The surface covered by the binder was a helical face of tubulin-specific chaperone A from Porphyridium purpureum, where charged and polar side chains lay among a few aromatic and aliphatic ones. The binder was a nanobody (VHH), with three variable loops, CDR1 to CDR3, carried on a framework. All structures and all differences in binding described here came from computation, and none was measured.

Target sequence: MAAITARDLKIQTDVVRRLCKELDSYKSELHAHEEKVKQLSAEGEDEARLRQWSNVIEETRNMIPSTEARLSEAVSKLEDTLALAQTSSSSEMQKQIVETENVLERAK

Starting nanobody: QVQLQESGGGLVQAGGSLRLSCAVSGITFSSSPMYWYRQAPGKQRELVAIIVTLGSSSYADSAKGRFTISRDNTKNTVYLQMDNLKPEDTAVYYCNAELNRRDYWGQGTQVTVSS

Here is the predicted structure of the unmutated complex.
């Protein structure tokens, strides 16, 4: 089998970075939706329309634990690959390792 | 200026399909919830579907299972795929966006479903 490359490590690093961004986005959107429903309810909005917003909130809320699970799996896989990559003396790999460590630190 | 432009309406036989599009400009599309409404002759305008920025969606009972709302943030466009159309779906369909507690509407596109 070929040795782990800097590109292999970069691909997995980018997956973790994307999942962190997605998770933050779902949390932020959930908060915004909850505030929107409070506003609509206080203004006496129609119950059928409030039901549609409630469905959206539940769907958005459900994305958070599923995204957290995907992030945890991606972090574990990236940590394993990072450990293998640290046996390389390539300067290209060393640059990628620094980036990967920064991403992992932000993911925790 | 906020502009919403619907397209894709037309005449279709019952059981058929149509895909509506709504091109949006003048707002930050990627952060705006989008809605489809429809208004049949002699009836009040009704909500058909909502999609929020990250893709969560909900549908009126009359559309559920037959209609699919989607969005393409790179094209600033929201879509409504309408399958298994019925004569009761005949209406003018409107795209709607809310920004800063104001509603913006397109001019509408006519959908006519013949039996």
């Amino acid at each position: 089998m070929a040795a782990i490359t800097a590109r292999d490590l970069k691909i997995q690093t980018d997956v973790v970075r994307r999942l962190c961004k997605e998770l933050d986005s779902y949390k932020s959107e959930l908060h915004a939706h909850e505030e929107k429903v409070k506003q609509l309810s206080a203004e006496g909005e129609d119950e059928a329309r409030l039901r549609q917003w409630s469905n959206v909130i539940e769907e958005t809320r459900n994305m958070i634990p599923s995204t957290e699970a995907r992030l945890s799996e991606a972090v574990s896989k990236l940590e394993d690959t990072l450990a293998l990559a640290q046996t390389s003396s390539s300067s290209e790999m060393q640059k990628q390792i620094v980036e990967t460590e920064n991403v992992l630190e932000r993911a925790k | 200026q906020v502009q919403l432009q619907e397209s894709g309406g037309g005449l279709v036989q019952a059981g058929g399909s149509l895909r509506l599009s709504c091109a949006v400009s003048g707002i930050t599309f990627s952060s705006s919830p989008m809605y489809w409404y429809r208004q049949a002759p002699g009836k009040q305008r009704e909500l058909v579907a909502i999609i929020v920025t990250l893709g969560s969606s909900s549908y009126a009972d009359s559309a559920k299972g037959r209609f699919t709302i989607s969005r393409d943030n790179t094209k600033n466009t929201v879509y409504l795929q309408m399958d298994n159309l019925k004569p009761e779906d005949t209406a003018v369909y409107y795209c709607n966006a809310e920004l800063n507690r104001r509603d913006y509407w397109g001019q509408g596109t006519q959908v006519t479903v013949s039996s």

Residues were numbered sequentially along each chain, without an antibody numbering scheme. Every change was made in the nanobody, and each variant was built on and compared with the current lead, the best design up to that point. Initially this was the starting nanobody, which could not be placed reliably on the target, so its residues had no assignable contacts.

The first variant, p.Ser57Thr/p.Ser58Gly, added a methyl group to one CDR2 serine and removed the side chain of the next. Predicted binding was reduced. The placement remained uncertain, leaving no contacts to explain why.

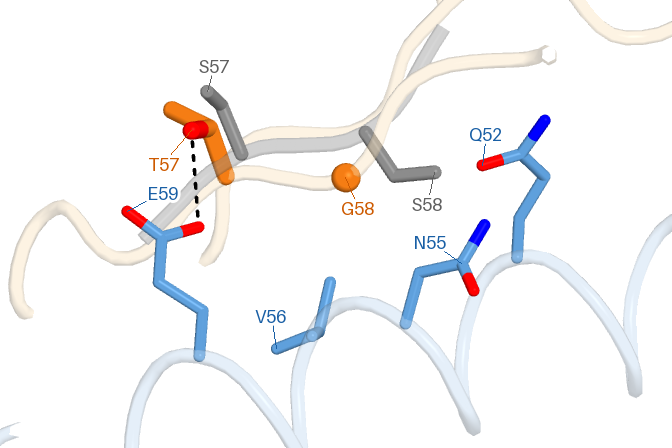
The p.Ser57Thr/p.Ser58Gly changes near target Gln52, Asn55, Val56 and Glu59, with old side chains gray, new ones orange and target residues blue. Only one of the repeated predictions is pictured each time, with dashes for its possible hydrogen bonds; a bond that most other predictions lack is treated as absent in the text.

In p.Leu54Ile/p.Tyr59Trp, the branch of an aliphatic CDR2 side chain moved toward the backbone and an aromatic one was enlarged. This reduced predicted binding, again without a dependable model of the complex.

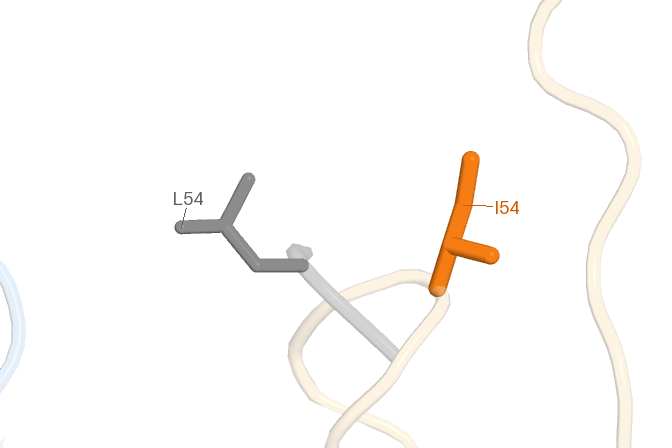
The p.Leu54Ile change, with the old binder superposed on the new pose and no target residue near enough to draw.

With p.Ser57Val/p.Ser58Lys, the two serines became a hydrophobic residue and a long, positively charged one. Predicted binding was reduced, and neither could be assigned a partner.

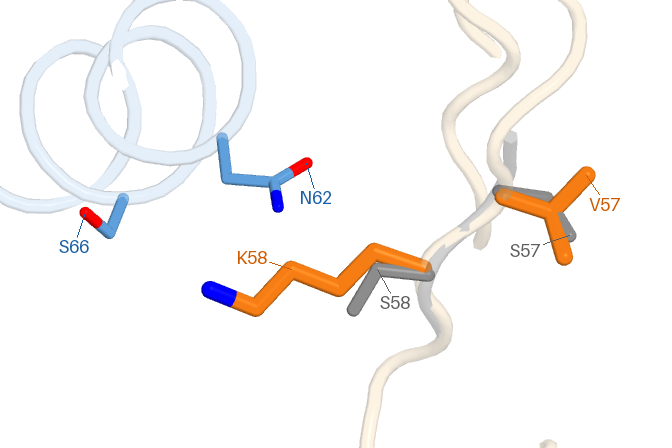
The p.Ser57Val/p.Ser58Lys changes near target Asn62 and Ser66, with the old binder superposed on the new pose.

Two leucines, p.Val52Leu/p.Ser58Leu, added hydrophobic bulk to CDR2. The result was reduced predicted binding, with the nanobody's orientation still unresolved.

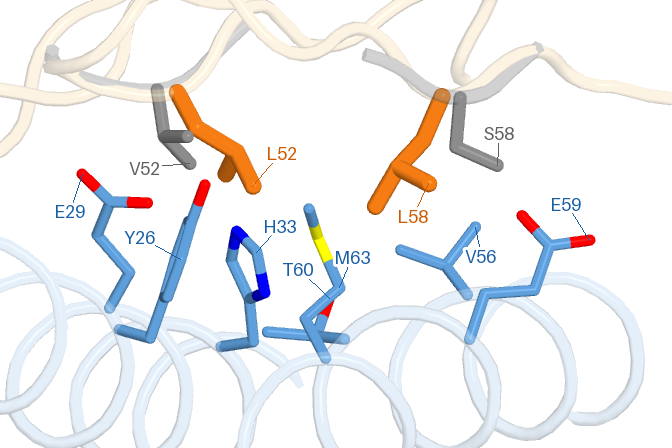
The p.Val52Leu/p.Ser58Leu changes near target Glu29, His33 and Val56, with the old binder overlaid on the new pose.

The variant p.Ile50Leu/p.Ser58Gly paired a reshaped aliphatic side chain with a flexible glycine in CDR2. Predicted binding was reduced, and no trustworthy interface emerged to interpret.

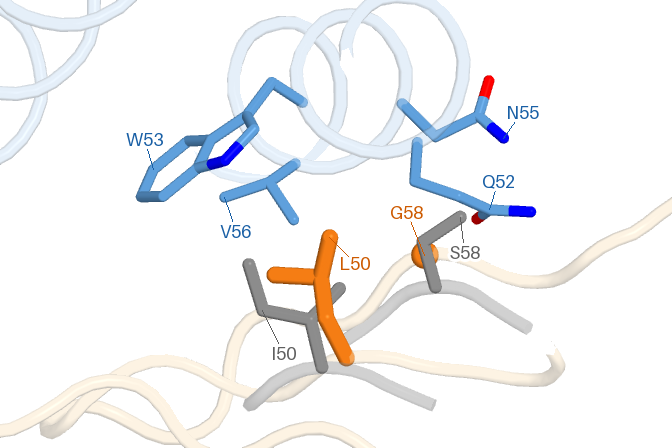
The p.Ile50Leu/p.Ser58Gly changes beside target Gln52, Trp53, Asn55 and Val56.

In p.Tyr35Ile/p.Ser58Gly, the same glycine accompanied the loss of an aromatic ring from CDR1. This too reduced predicted binding without a reliable placement, so the starting nanobody remained the current lead.

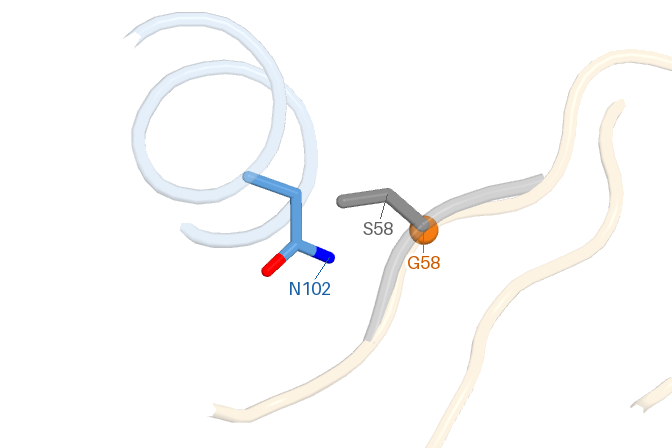
The p.Ser58Gly change near target Asn102, with the old binder overlaid on the new pose.

Next, p.Pro33Asp/p.Asp103Asn replaced a rigid CDR1 proline with an acid and neutralized an acid in CDR3. Predicted binding was greatly improved, and the nanobody now took up a defined position. Its Asp33 hydrogen-bonded to target His33, despite lying near the like charge of target Glu29, while its Asn103 made no lasting contact. The new bond or a freer CDR1 backbone may have helped, although neither change was tested alone. Both were carried forward in the current lead.

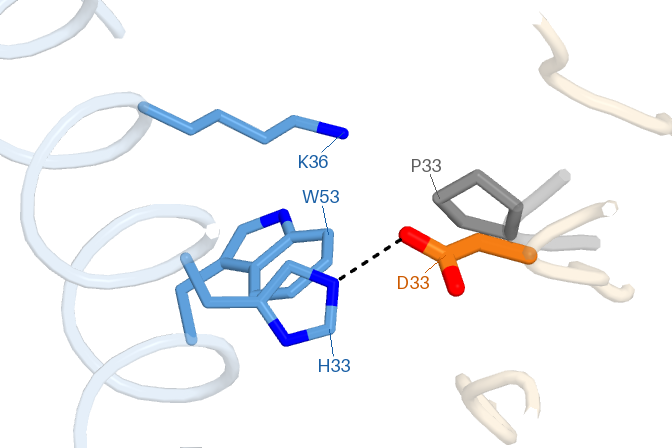
The p.Pro33Asp change beside target His33, Lys36 and Trp53.

The variant p.Tyr35His/p.Ile50Leu altered two residues resting against target Trp53. The tyrosine also hydrogen-bonded to target Lys36, and the isoleucine touched target Gln52 and Val56. Predicted binding was greatly reduced. The leucine kept the isoleucine's partners, but the histidine only grazed target Arg49 and Trp53. Gains elsewhere, including a salt bridge from binder Asp33 to target Lys36, did not compensate. The smaller, more polar ring probably covered the tryptophan poorly, though the leucine may have contributed.

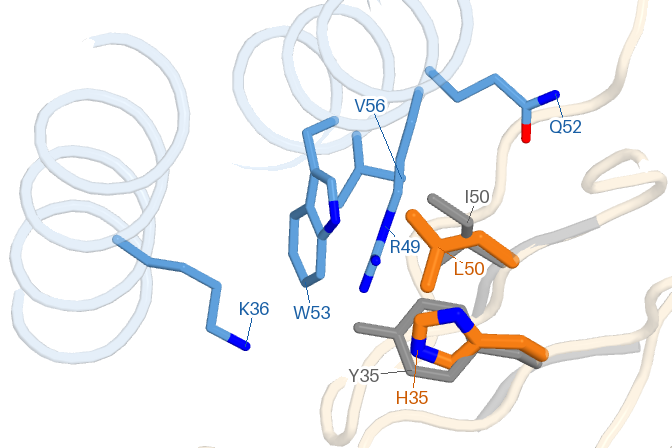
The p.Tyr35His/p.Ile50Leu changes among target Lys36, Arg49, Gln52, Trp53 and Val56.

In p.Thr53Tyr/p.Ser56Asn, two small CDR2 residues were enlarged. The threonine had hydrogen-bonded to target Glu29, while the serine lay against target Val56 and Glu59 and hydrogen-bonded to both the side chain and backbone of target Thr60. A large reduction in predicted binding followed. The new tyrosine merely brushed target Ala32, and the asparagine stayed against target Val56 but bonded to Glu29 and His33 instead. Binder Asp33 and Tyr35 also exchanged partners, suggesting that the larger side chains disturbed the fit beyond their own loop.

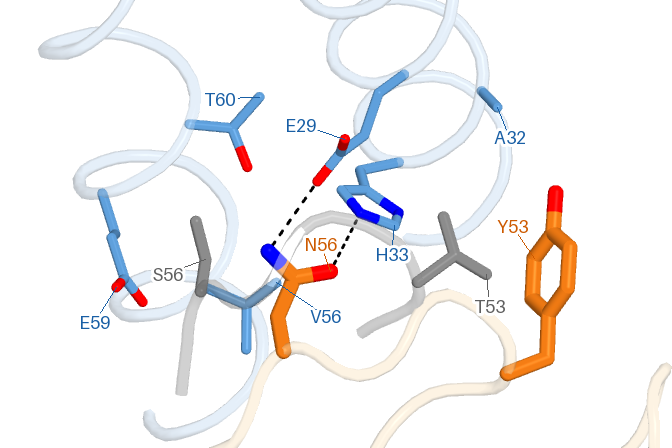
The p.Thr53Tyr/p.Ser56Asn changes with target Glu29, Ala32, His33 and Thr60.

The pair p.Ile50Tyr/p.Ser56His substituted rings for the isoleucine on target Gln52, Trp53 and Val56 and the serine bonded to target Thr60. Predicted binding was sharply reduced, and the complex could no longer be modelled with confidence. One or both sites probably lacked room for a ring.

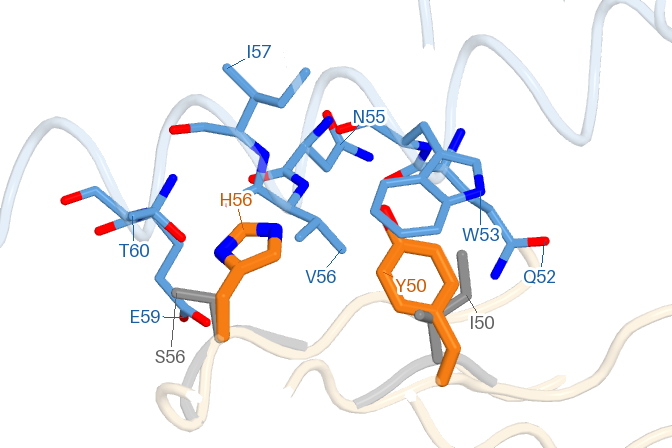
The p.Ile50Tyr/p.Ser56His variant laid onto the earlier pose, near target Gln52, Trp53, Val56 and Thr60.

With p.Val52Tyr/p.Ser58Asn, the changes fell on a valine nestled among target Glu29, His33, Trp53 and Val56, and a serine hydrogen-bonded to target Asn55 and the Gln52 backbone. Predicted binding was greatly reduced, and the defined placement was lost. Crowding by tyrosine in the valine's enclosed site was a plausible cause, though it was not isolated.

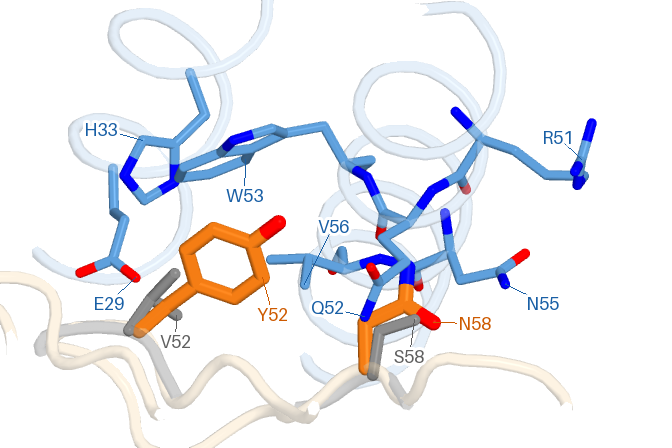
The p.Val52Tyr/p.Ser58Asn variant laid onto the earlier pose, near target His33, Gln52, Trp53 and Asn55.

The variant p.Thr53Val/p.Ser58Gly removed the hydroxyls of the threonine bonded to target Glu29 and the serine bonded to target Gln52 and Asn55. Predicted binding was improved. Binder Val53 hydrogen-bonded to target Glu29 through its backbone, whereas the glycine only skimmed target Gln52, Asn55 and Val56, and binder Tyr35 lost its bond to target Lys36. These contacts did not readily explain the gain. Valine may have preserved threonine's shape at a lower cost in shedding water, and the glycine, already seen in unsuccessful variants, could not be credited alone. Both changes entered the current lead.

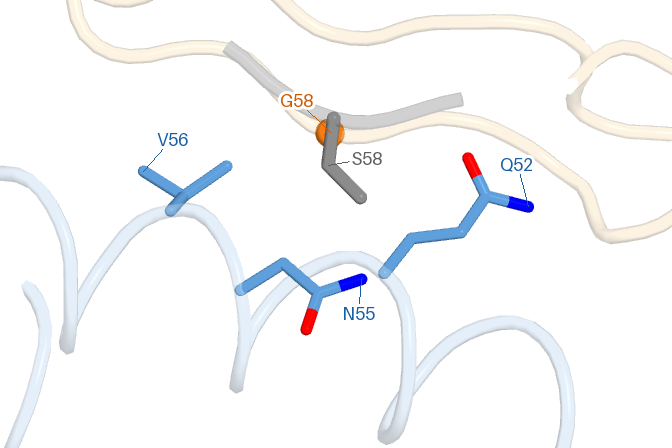
The p.Ser58Gly change beside target Gln52, Asn55 and Val56.

In p.Asp33Glu/p.Val52Thr, the acid bonded to target His33 was lengthened, and the valine among target Glu29, His33, Trp53 and Val56 was made polar. Predicted binding was reduced. The glutamate kept the histidine bond and gained a salt bridge to target Lys36, while the threonine bonded to target Glu29 but no longer rested on Trp53 or Val56. Binder Val53 lost its backbone bond, although binder Tyr35 and Ser57 gained hydrogen bonds. The added polar contacts apparently did not repay the lost hydrophobic packing.

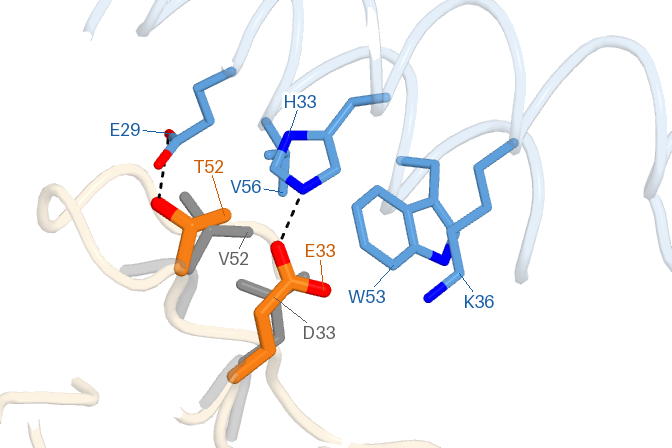
The p.Asp33Glu/p.Val52Thr changes among target Glu29, His33, Lys36, Trp53 and Val56.

The same aspartate and valine, both touching target His33, were replaced in p.Asp33Glu/p.Val52His. Predicted binding was greatly reduced, and no reliable arrangement remained. Since only binder position 52 differed from the preceding variant, histidine appeared less tolerable there than threonine, probably because of its size.

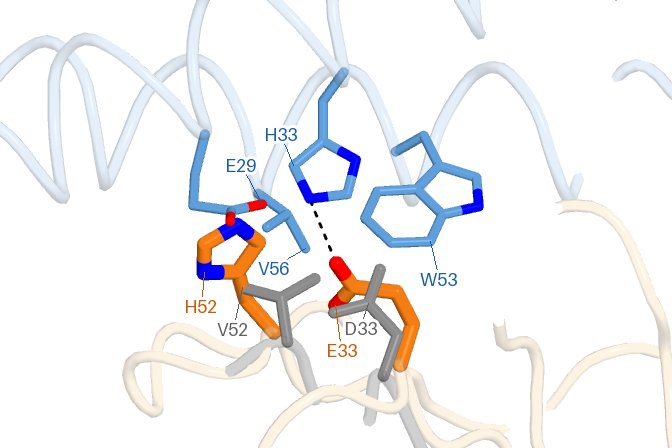
The p.Asp33Glu/p.Val52His changes with target Glu29, His33, Trp53 and Val56.

Next, p.Val53His/p.Ser56Tyr enlarged the valine whose backbone bonded to target Glu29 and the serine bonded to target Thr60. This greatly reduced predicted binding. The nanobody shifted, its new histidine found no stable partner, and the tyrosine bonded to target Glu29 while spreading over His33, Val56, Glu59 and Thr60. Binder Asp33 lost target His33 and binder Tyr35 lost target Trp53, each finding other partners. Accommodating the rings seemed to have displaced CDR1.

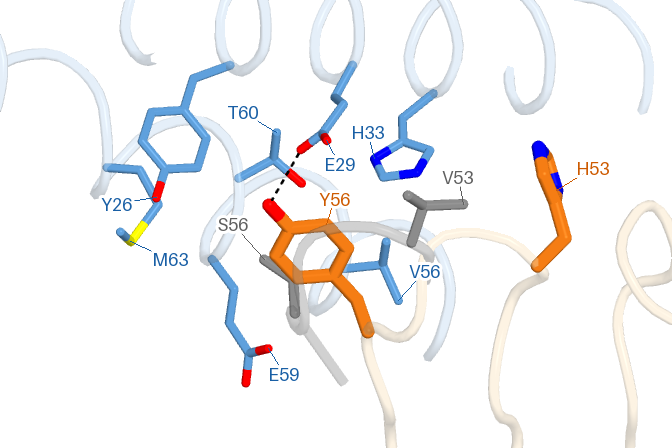
The p.Val53His/p.Ser56Tyr changes near target Glu29, His33, Val56, Glu59 and Thr60.

The variant p.Asp33Gln/p.Gly58Glu neutralized the aspartate beside target Glu29 and His33 and put an acid where glycine had skimmed target Gln52, Asn55 and Val56. Predicted binding was sharply reduced, and the orientation became uncertain. Any relief of charge repulsion was apparently outweighed, perhaps by the added length at either site.

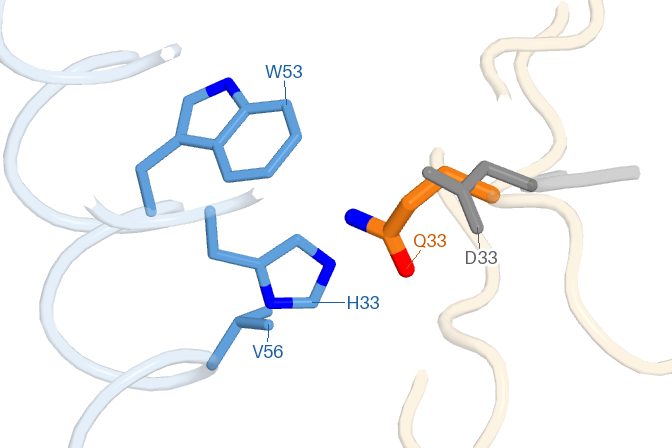
The p.Asp33Gln change beside target His33, Trp53 and Val56.

In p.Gly58Leu/p.Arg101Phe, hydrophobic residues replaced that lightly touching glycine and a CDR3 arginine with no persistent target contact. Predicted binding was greatly reduced, leaving no dependable contacts to inspect. The leucine may have crowded the target helix, although an effect on CDR3 was also possible.

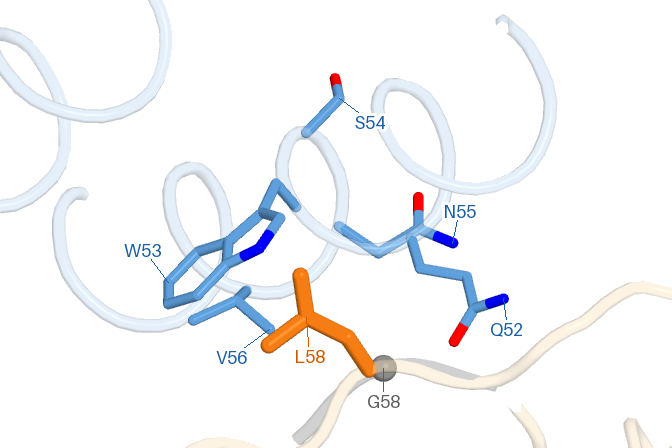
The p.Gly58Leu change near target Gln52, Asn55 and Val56, with the variant laid onto the earlier pose.

The pair p.Tyr35Gln/p.Glu98Tyr removed the ring resting on target Trp53 and the CDR3 acid that formed a salt bridge with target Lys36. Predicted binding was greatly reduced, and the nanobody could not be positioned reliably. Loss of the aromatic packing, the charge pair or both was the likely reason.

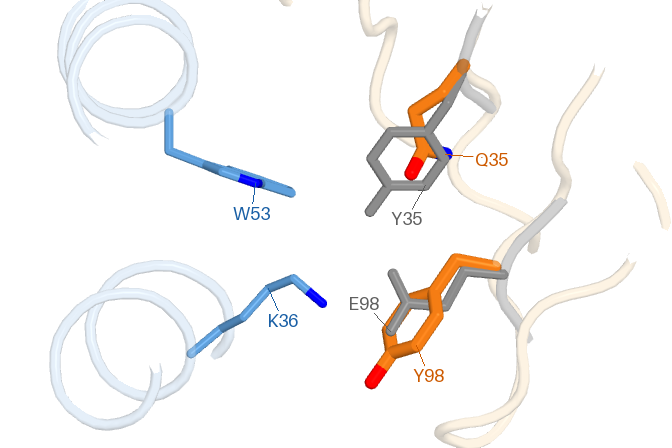
The p.Tyr35Gln/p.Glu98Tyr variant laid onto the earlier pose, beside target Lys36 and Trp53.

The best design overall was therefore p.Pro33Asp/p.Thr53Val/p.Ser58Gly/p.Asp103Asn. Its predicted binding was greatly improved over the start, and its interface was modelled with moderate confidence.

Final nanobody: QVQLQESGGGLVQAGGSLRLSCAVSGITFSSSDMYWYRQAPGKQRELVAIIVVLGSSGYADSAKGRFTISRDNTKNTVYLQMDNLKPEDTAVYYCNAELNRRNYWGQGTQVTVSS

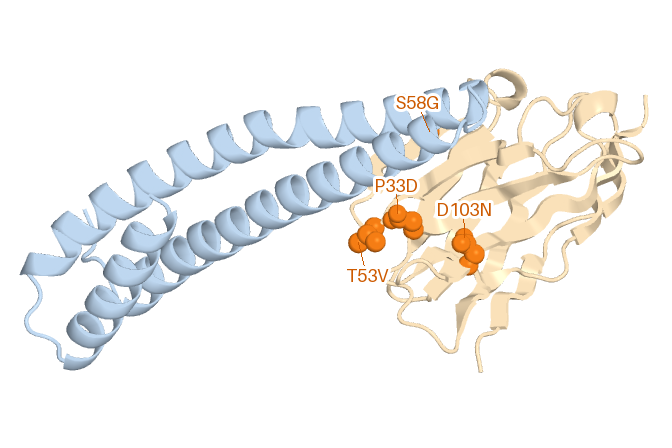
The whole final complex, with the target pale blue, the binder pale orange and side chains differing from the start shown as orange spheres.

Taken together, the predictions favored a binder that covered target Trp53 and Val56 with compact hydrophobic side chains, Ile50 and Val52, and set the ring of its Tyr35 against the tryptophan. Polar contacts surrounded this patch. Binder Asp33 bonded to target His33, the small hydroxyl side chain of binder Ser56 to target Thr60, and the CDR2 backbone to target Glu29 and Glu59. The binder's acidic Glu98 and Asp61 paired with target Lys36 and Arg51, respectively. Binder Leu47 added packing against target Arg49 and Gln52, and binder Leu54 against target Ser25, Tyr26 and Glu29, although the framework residues Leu47 and Asp61 were never varied.

Because changes came in pairs, preferences at single positions remained inferences. Within that limit, the predictions favored keeping aspartate at binder position 33 with asparagine at 103, and valine at 53 with glycine at 58. They disfavored rings at binder positions 50, 52, 53 and 56, a polar residue at 52, side chains larger than serine at 58, and replacement of Tyr35. On this helical face, they generally preferred a close fit of compact side chains to extra bulk or to polar bonds gained at the expense of packing.